Analyst: The target is a DUF4325 domain-containing protein from Hydrogenothermaceae, possibly one domain of a longer sequence.
Target sequence: MVVIKVKEIFNQDMLGSRENGLILRQKVEEELSRSSIVVIDFEGIDLTTQGFVDEFIGVLIREKGLDFVREHIKIKNASDFVKLIIQLVISYSKKAA
Starting nanobody sequence: QVQLQESGGGLVQAGGSLRLSCAVSGSTSDINDLGWYRQAPGKQREFVASIFILGITNYRDSVKGRFTISRDNAKNTVYLQMNSLKPEDTAVYYCNAENLRGIVDGKYEEYWGQGTQVTVSS

A model of the two together, with the target as the first chain:
């Protein structure tokens, strides 16, 4: 089990852009090559854009499937807003299945 | 526990219409994503349409403009209006209900109906 603290990667309390989403996804993919579970800790992050979340987790769902993401990726300490954006991205990412 | 019961399937000519219904009952307070999937013989189950919180809808590209998902909160029923049906739409259609928040906080739930057959003849 590996923990990625998002605040330590990005020194911001609001995260946007697909570029930053890609950075997080590449870190997650790297850690998944070495661990069966990656925990993504959103402590200190108040807000995200849909584009950030889509690039980070939406792409993973579309490439590897929702069951893979559910089994291997865990979210911690996300604000209610971040949780809602994640749910939205999950909902529409299922259409690619 | 949540129970899903589909109805409204049947045989229809190409170009015709059908309306599928899914009655949702039980402990539904945490369900926030409702939808339809379909499976043709020898194929994987595929997404058709969903309705999320605030009425946000999503559609498989091949059904956009022809199919409409809607929800009647008073009847706790989800509908799939299927217009301009094609032989390629022939499949068993399954209703699906999920608590997507559970993917984030660990209490994920998903439920499936038994399916209803839709057959579109040419």
């Amino acid at each position: 089990m590996v923990v990625i603290k998002v605040k330590e990667i990005f020194n911001q309390d609001m995260l946007g852009s697909r570029e930053n989403g890609l950075i997080l996804r590449q870190k997650v993919e790297e850690e998944l090559s070495r661990s069966s579970i990656v925990v993504i800790d959103f402590e200190g992050i108040d807000l995200t854009t849909q584009g950030f979340v889509d690039e980070f987790i939406g792409v993973l769902i579309r490439e590897k499937g929702l069951d893979f993401v559910r089994e291997h990726i865990k979210i911690k300490n996300a604000s209610d807003f971040v949780k809602l954006i994640i749910q939205l991205v999950i909902s529409y990412s299922k259409k690619a299945a | 526990q949540v129970q899903l019961q589909e109805s409204g399937g049947g045989l229809v000519q190409a170009g015709g219409s059908l309306r599928l219904s899914c009655a949702v009952s039980g402990s539904t307070s945490d369900i926030n994503d409702l939808g339809w999937y379909r499976q043709a013989p020898g194929k994987q189950r595929e997404f058709v349409a969903s309705i999320f919180i605030l009425g946000i809808t999503n559609y498989r590209d091949s059904v956009k403009g022809r199919f409409t998902i809607s929800r009647d909160n008073a009847k706790n029923t989800v509908y799939l209006q299927m217009n301009s049906l094609k032989p390629e739409d022939t499949a068993v259609y399954y209703c699906n209900a999920e608590n997507l928040r559970g993917i984030v906080d660990g209490k994920y739930e998903e439920y499936w109906g038994q399916g209803t057959q839709v057959t579109v003849s040419s």
The structures here, and the verdict on whether each change helps or hurts binding, come from computation; no experiment has confirmed them.

Engineer: Counting straight along the nanobody chain, the first design puts serine in place of Asn32 and asparagine in place of Val104. Asn32, in the first binding loop, hydrogen-bonds to the target's Gln87. Val104, in the third, packs against the target's Ile75, Lys83 and Ile86. Is affinity predicted to drop or rise relative to the running best, here the starting design?

Analyst: It drops, by a large margin in the prediction, so the starting design stays. The model finds no reliable placement, leaving no new contacts to read. Polar asparagine probably suits the greasy surroundings of position 104 poorly, but the pair can't be split.

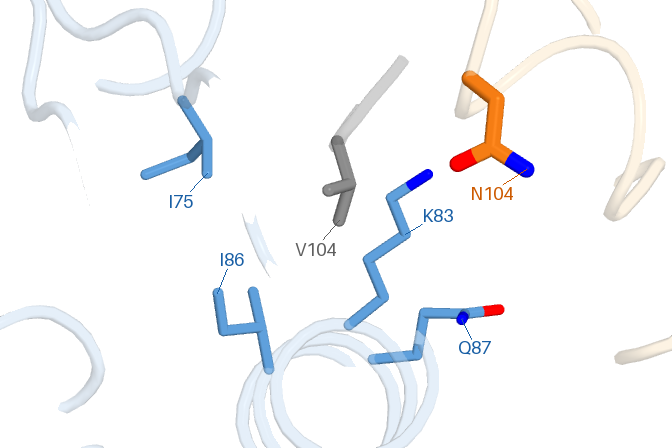
The old side chain is gray, the new one orange and the target blue: asparagine in place of Val104, laid onto the earlier pose, near Ile75, Lys83, Ile86 and Gln87. The close-ups each come from a single predicted structure, whose polar contacts are dashed; the text goes by what most predictions agree on, which may be fewer bonds.

Engineer: Next, tyrosine in place of Phe52 and alanine in place of Leu100. Phe52, in the second loop, packs on the target's Gln87, Leu88 and Ser91; Leu100, in the third, on Gln87 and Ser91. Is this design predicted to bind more strongly?

Analyst: No, it appears to bind much more weakly, and the running best is unchanged. Its pose is too uncertain to give contacts. Alanine offers less surface than leucine, which may contribute, though the tyrosine could matter as well.

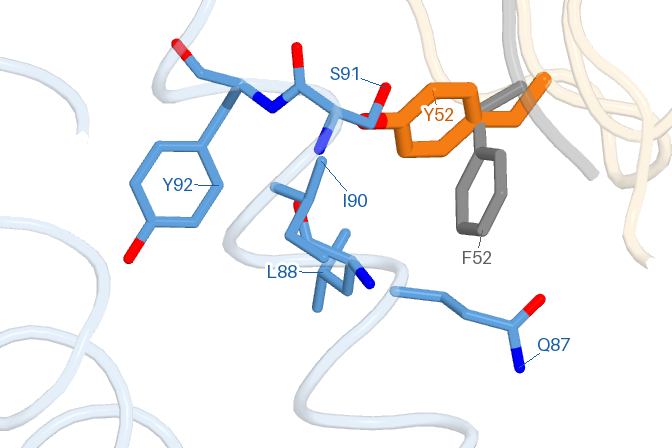
Tyrosine in place of Phe52, laid onto the earlier pose, with target residues Gln87, Leu88, Ile90, Ser91 and Tyr92.

Engineer: Now alanine in place of Asp33 and serine in place of Leu100. Asp33 hydrogen-bonds to the target's Ser91 and forms a salt bridge with its Lys94, while Leu100 packs on Gln87 and Ser91. Does the model have this design holding the target more tightly?

Analyst: Seemingly not; the predicted grip loosens greatly, and the design is dropped. No dependable pose emerges. Alanine can't replace the negative charge facing Lys94, a likely cost, but serine's share is unknown.

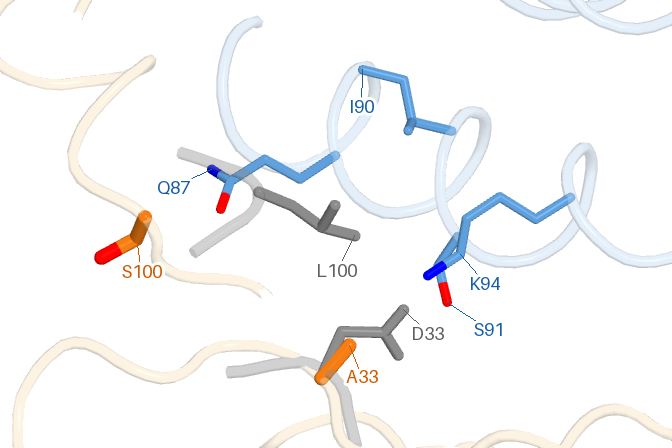
Alanine in place of Asp33 and serine in place of Leu100, laid onto the earlier pose, with target residues Gln87, Ile90, Ser91 and Lys94.

Engineer: A single replacement follows: asparagine in place of Tyr108, a third-loop residue that packs on the target's Arg70. Does predicted affinity fall or rise?

Analyst: It falls steeply, so Tyr108 remains. The model can't place this design with confidence. Asparagine gives up the aromatic ring and brings no charge to Arg70, which may be why.

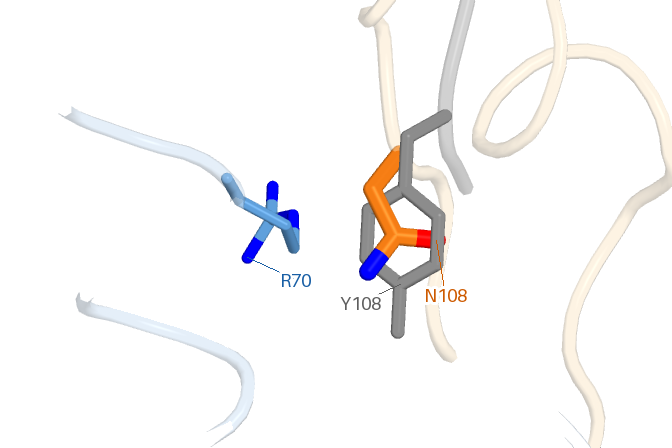
Asparagine in place of Tyr108, laid onto the earlier pose, beside the target's Arg70.

Engineer: What about leucine in place of Val104 together with alanine in place of Tyr108? The valine packs on Ile75, Lys83 and Ile86 of the target, the tyrosine on Arg70. Is stronger binding predicted?

Analyst: No, much weaker binding is predicted, and neither replacement is kept. Again the contacts can't be read. Alanine leaves little to meet Arg70, a plausible weakness; this pair doesn't show what leucine does on its own.

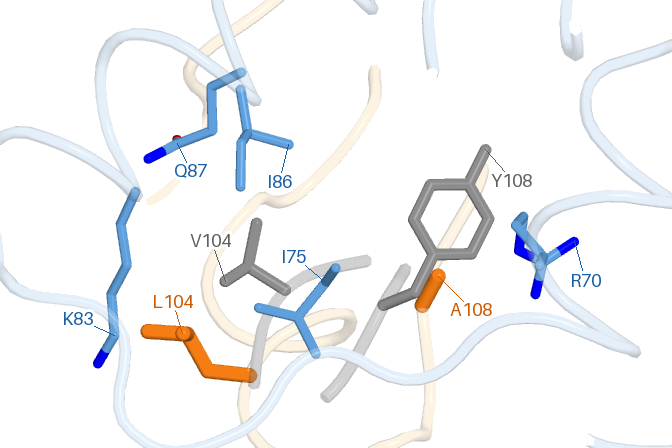
Leucine in place of Val104 and alanine in place of Tyr108, laid onto the earlier pose, with target residues Arg70, Ile75, Lys83, Ile86 and Gln87.

Engineer: Tyrosine in place of Leu100, alone this time. The leucine packs on the target's Gln87 and Ser91. Does the prediction show a tighter hold?

Analyst: Seemingly not; the hold is predicted to be far looser, and Leu100 stays. With no trustworthy pose, the contacts don't explain the result.

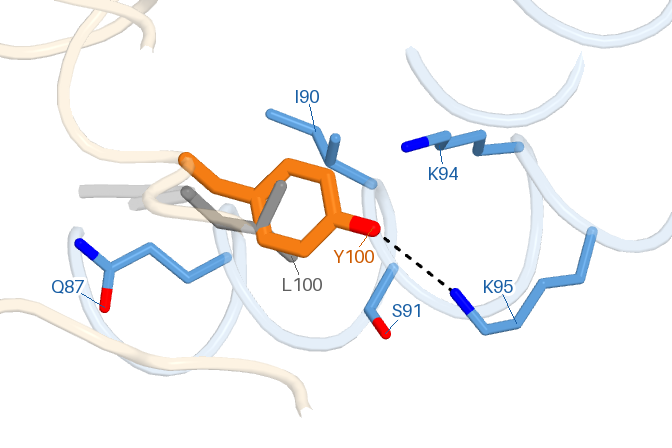
Tyrosine in place of Leu100, with target residues Gln87, Ile90, Ser91, Lys94 and Lys95.

Engineer: The next design has isoleucine in place of Asn32 and serine in place of Glu98. Asn32 hydrogen-bonds to the target's Gln87. Glu98, in the third loop, packs on Lys94 and forms a salt bridge with it. Is affinity predicted to be lost or gained?

Analyst: Lost, and heavily, by the prediction; the running best stands. The binding position is unresolved. Isoleucine's side chain can't hydrogen-bond and serine carries no charge, so either could hurt, and the pair doesn't say which does.

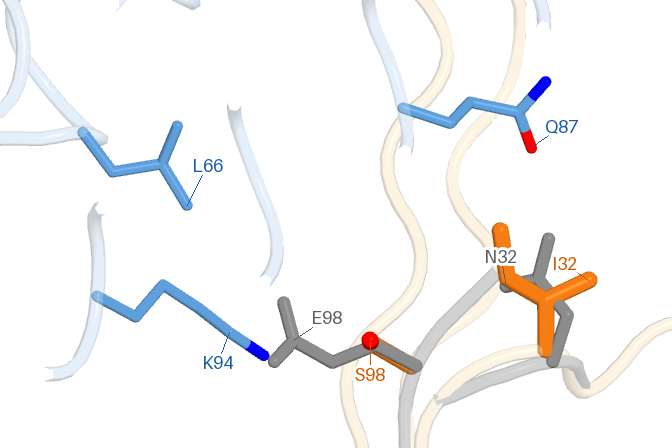
Isoleucine in place of Asn32 and serine in place of Glu98, laid onto the earlier pose, with target residues Leu66, Gln87 and Lys94.

Engineer: Back to position 100, with arginine in place of Leu100, which packs on Gln87 and Ser91. Does this design appear to bind more strongly in the model?

Analyst: No, it appears far weaker, and the leucine is retained. No settled pose is available. Lys83 and Lys94 of the target lie nearby, so another positive charge is probably unwelcome.

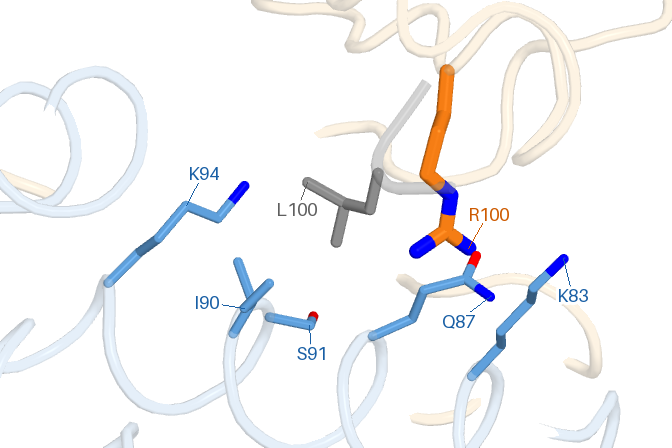
Arginine in place of Leu100, laid onto the earlier pose, with target residues Lys83, Gln87, Ile90, Ser91 and Lys94.

Engineer: Threonine in place of Asn32 comes with tryptophan in place of Val104. The asparagine hydrogen-bonds to Gln87; the valine packs on Ile75, Lys83 and Ile86. Is the grip predicted to tighten?

Analyst: Seemingly not; it is predicted to loosen severely, and the design is set aside. The model gives no firm placement. Tryptophan is much larger than valine and may not fit, though threonine's effect can't be separated.

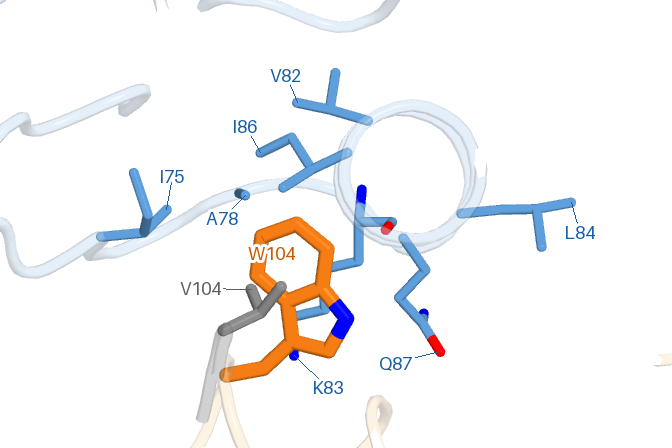
Tryptophan in place of Val104, laid onto the earlier pose, with target residues Ile75, Ala78, Val82, Lys83, Leu84, Ile86 and Gln87.

Engineer: Threonine in place of Asn32 again, now with serine in place of Leu100. The old residues give a hydrogen bond to Gln87 and packing on Gln87 and Ser91, respectively. Which way does predicted affinity go?

Analyst: Sharply down, so both original residues stay. The contacts remain unknown for want of a credible pose. Serine is smaller and more polar than leucine, a possible handicap, but the blame can't be divided.

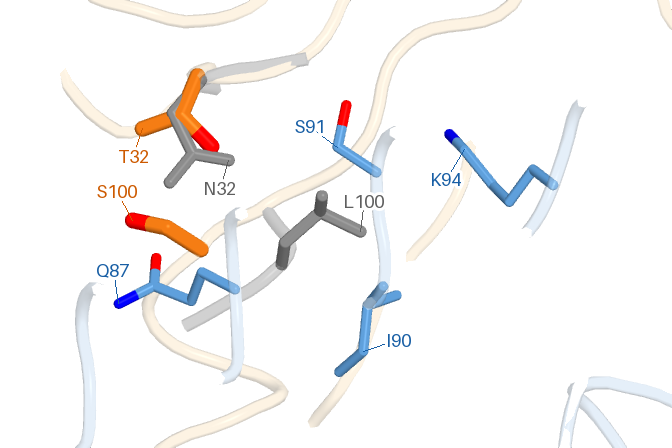
Threonine in place of Asn32 and serine in place of Leu100, laid onto the earlier pose, with target residues Gln87, Ile90, Ser91 and Lys94.

Engineer: Aspartate in place of Tyr108, the residue packed on the target's Arg70. Is this single replacement predicted to strengthen binding?

Analyst: Yes, it appears to bind more strongly, and it becomes the running best. Asp108 still packs on Arg70 and adds a salt bridge, so opposite charges are the likely reason. Elsewhere, Ile103 gains a backbone hydrogen bond with Ile75, while Asp33 loses its salt bridge with Lys94.

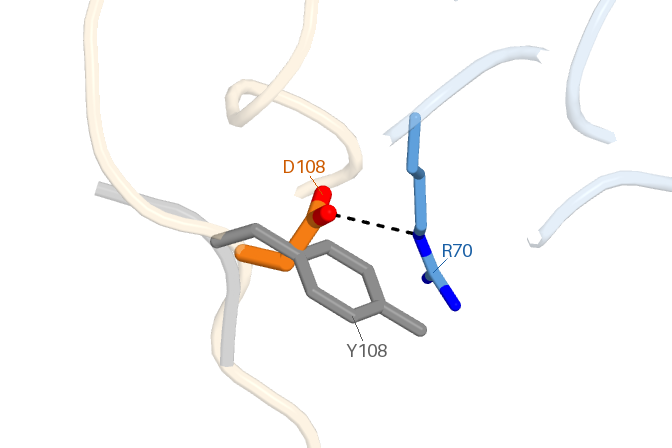
Aspartate in place of Tyr108, beside the target's Arg70.

Engineer: Building on Asp108, isoleucine goes in place of Phe52, which now packs on Leu84, Gln87, Leu88 and Ser91 of the target. Does the model expect a tighter hold?

Analyst: Seemingly not; it expects a much looser one, and Phe52 is kept. No pose is secure enough to describe. Isoleucine is greasy too but lacks the flat aromatic ring, which may be what this spot needs.

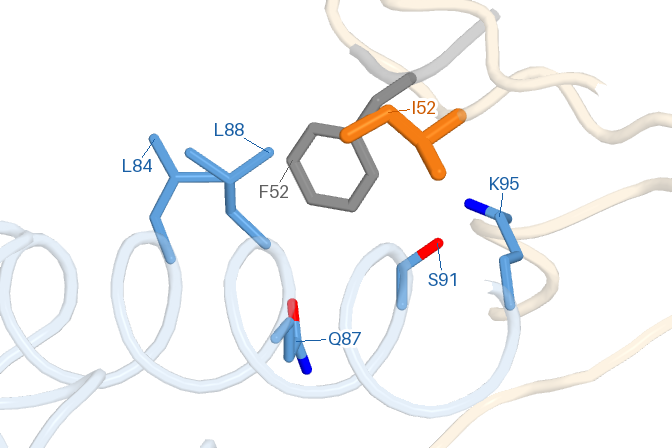
Isoleucine in place of Phe52, with target residues Leu84, Gln87, Leu88, Ser91 and Lys95.

Engineer: Two third-loop replacements: tyrosine in place of Arg101 and alanine in place of Ile103. Arg101 makes only slight contact with Gln87. Ile103 packs on Ile57, Val69, Arg70, Ile73 and Ile90, and its backbone hydrogen-bonds with that of Ile75. Is affinity predicted to fall or rise?

Analyst: It falls a long way in the prediction, leaving the running best as it was. The new contacts can't be judged. Cutting isoleucine down to alanine probably sacrifices greasy contact, although the tyrosine's part is unresolved.

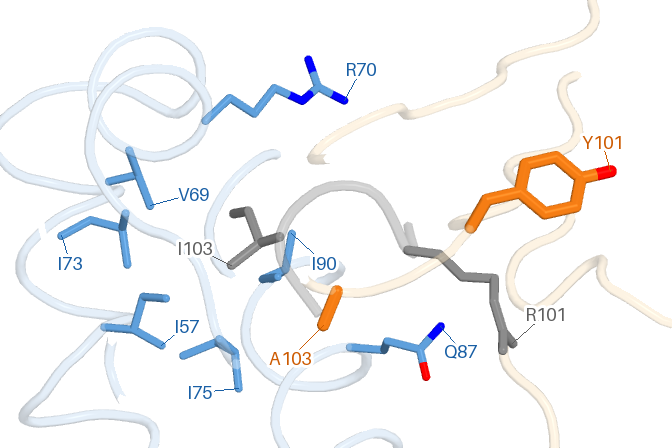
Tyrosine in place of Arg101 and alanine in place of Ile103, laid onto the earlier pose, with target residues Ile57, Val69, Arg70, Ile73, Ile75, Gln87 and Ile90.

Engineer: Now lysine in place of Ile53 and leucine in place of Val104. Ile53, in the second loop, only grazes Leu84; Val104 packs on Ile75, Lys83, Ile86 and Gln87. Is stronger binding predicted?

Analyst: Yes, binding appears stronger, and both replacements carry forward. Lys53 packs on Leu84, and Leu104 keeps all four of the valine's contacts. The backbone of Leu100 also gains a hydrogen bond to Gln87. Leucine's extra greasy surface may help, but the gain belongs to the pair.

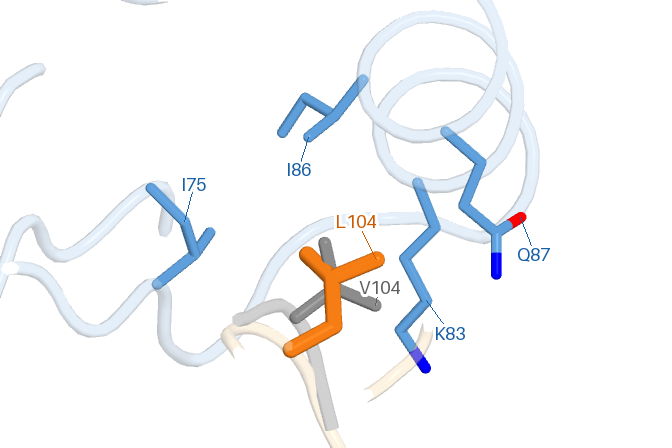
Leucine in place of Val104, with target residues Ile75, Lys83, Ile86 and Gln87.

Engineer: Serine in place of Asp105, which packs on the target's Lys83 and forms a salt bridge with it. Does this design keep a tighter hold in the prediction?

Analyst: Seemingly not; its predicted grip is far weaker, so Asp105 stays. Ser105 has no steady contact with the target, and contacts from Lys53, Asn99 and Leu100 disappear too. Losing the negative charge opposite Lys83 is the likeliest cause.

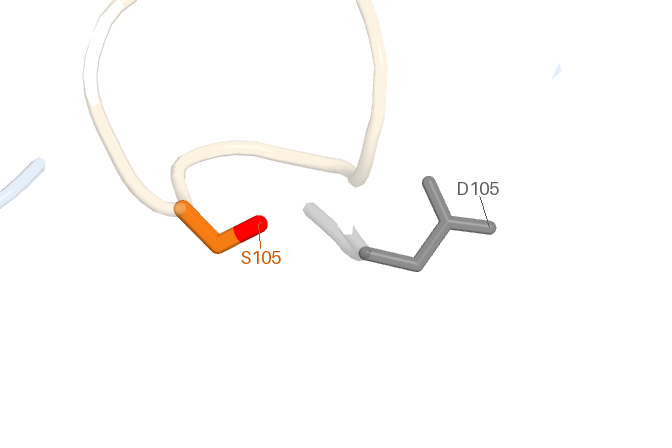
Serine in place of Asp105, with the old binder laid onto the new pose and no target residue close enough to be drawn.

Engineer: Threonine in place of Asp33 and aspartate in place of Asn99. Asp33 hydrogen-bonds to Ser91 and now forms its salt bridge with Lys95; the backbone of Asn99 hydrogen-bonds to Gln87. What happens to predicted affinity?

Analyst: It drops severely, and neither replacement is adopted. Thr33 keeps the hydrogen bond to Ser91 but not the salt bridge, and Asp99 touches nothing steadily. Glu98 and Glu110 pick up salt bridges with Lys95 and Lys94, evidently without making up the loss. The missing charge at 33 may matter, but the two changes arrive together.

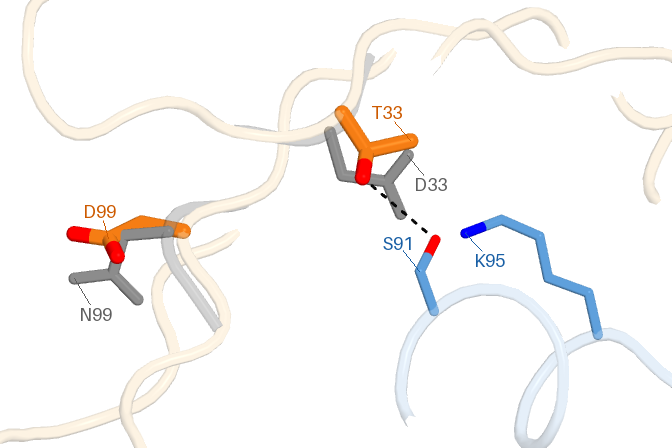
Threonine in place of Asp33 and aspartate in place of Asn99, with target residues Ser91 and Lys95.

Engineer: Valine in place of Ile103 and tyrosine in place of Asp108. Ile103 packs on Ile57, Val69, Arg70, Ile75 and Ile90 and shares a backbone hydrogen bond with Ile75; Asp108 has its salt bridge with Arg70. Does the model favor this design?

Analyst: No, it appears to bind much more weakly, so the running best holds. Val103 packs on Leu66, Arg70 and Ile90 but loses the backbone bond. Tyr108 packs on Arg70 without a salt bridge, a probable cost; valine's separate effect is unclear.

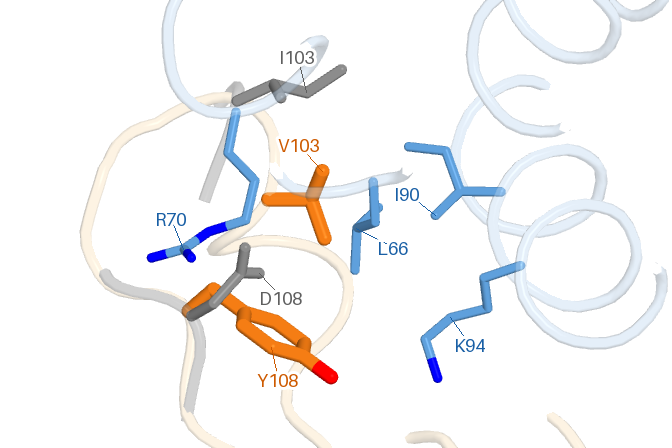
Valine in place of Ile103 and tyrosine in place of Asp108, with the old binder laid onto the new pose, near target residues Leu66, Arg70, Ile90 and Lys94.

Engineer: Tyrosine in place of Leu100 returns, this time with glutamate in place of Asp105. Leu100 packs on Gln87 and Ser91, with a backbone hydrogen bond to Gln87; Asp105 packs on Lys83 and pairs with its charge. Is a tighter grip predicted?

Analyst: Seemingly yes, and both replacements are kept. Tyr100 packs on Ile90, Ser91 and Lys94. Glu105 gives up Lys83, packs on Lys76 and hydrogen-bonds through its side chain to the backbone of Asn77. The longer acidic side chain may allow that new reach, but the gain can't be assigned to either change.

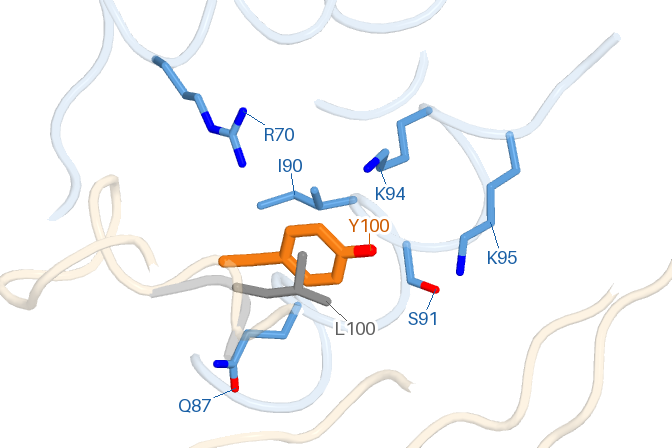
Tyrosine in place of Leu100, with target residues Arg70, Gln87, Ile90, Ser91, Lys94 and Lys95.

Engineer: Which design finishes as the overall best?

Analyst: This last one, with Lys53, Tyr100, Leu104, Glu105 and Asp108. It is predicted to bind far better than the starting design.
Final nanobody sequence: QVQLQESGGGLVQAGGSLRLSCAVSGSTSDINDLGWYRQAPGKQREFVASIFKLGITNYRDSVKGRFTISRDNAKNTVYLQMNSLKPEDTAVYYCNAENYRGILEGKDEEYWGQGTQVTVSS

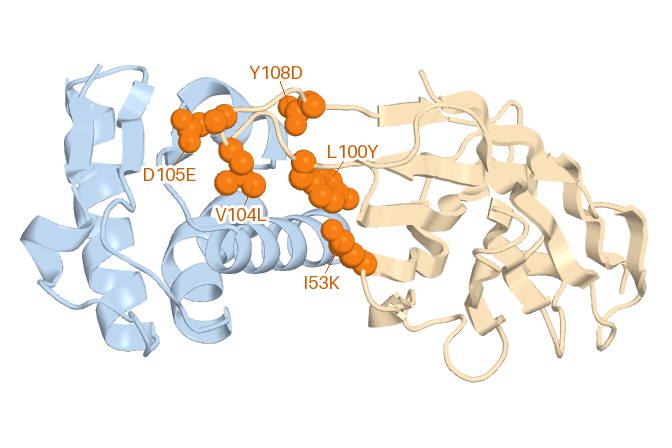
The whole final complex, with the target pale blue, the binder pale orange and the side chains that differ from the start as orange spheres.

Engineer: What does this target want from a binder?

Analyst: The predictions favor negative charges set against its lysines and arginine, around a greasy, partly aromatic core.

Position 108 wants an acid: aspartate pairs with Arg70, and tyrosine, asparagine and alanine all fare worse, alanine only in a pair. Position 105 also favors an acid, since serine alone is costly; aspartate meets Lys83, glutamate Lys76 and Asn77. Asp33 and Glu98 face lysines too and look worth keeping, though they were replaced only in pairs.

For the core, keep phenylalanine at 52, where isoleucine alone fails and tyrosine fails alongside another change. Leucine at 104 and isoleucine at 103 suit the greasy surroundings; asparagine or tryptophan at 104, and alanine or valine at 103, appear only in losing pairs. Asn32 is best left alone, with the same caution.

Position 100 depends on context. Tyrosine loses alone in the starting design, yet belongs to the final one beside Glu105. Avoid arginine there; alanine and serine also look poor, though only in pairs. Lys53 has no listed contact in the final design, so it offers no firm lesson.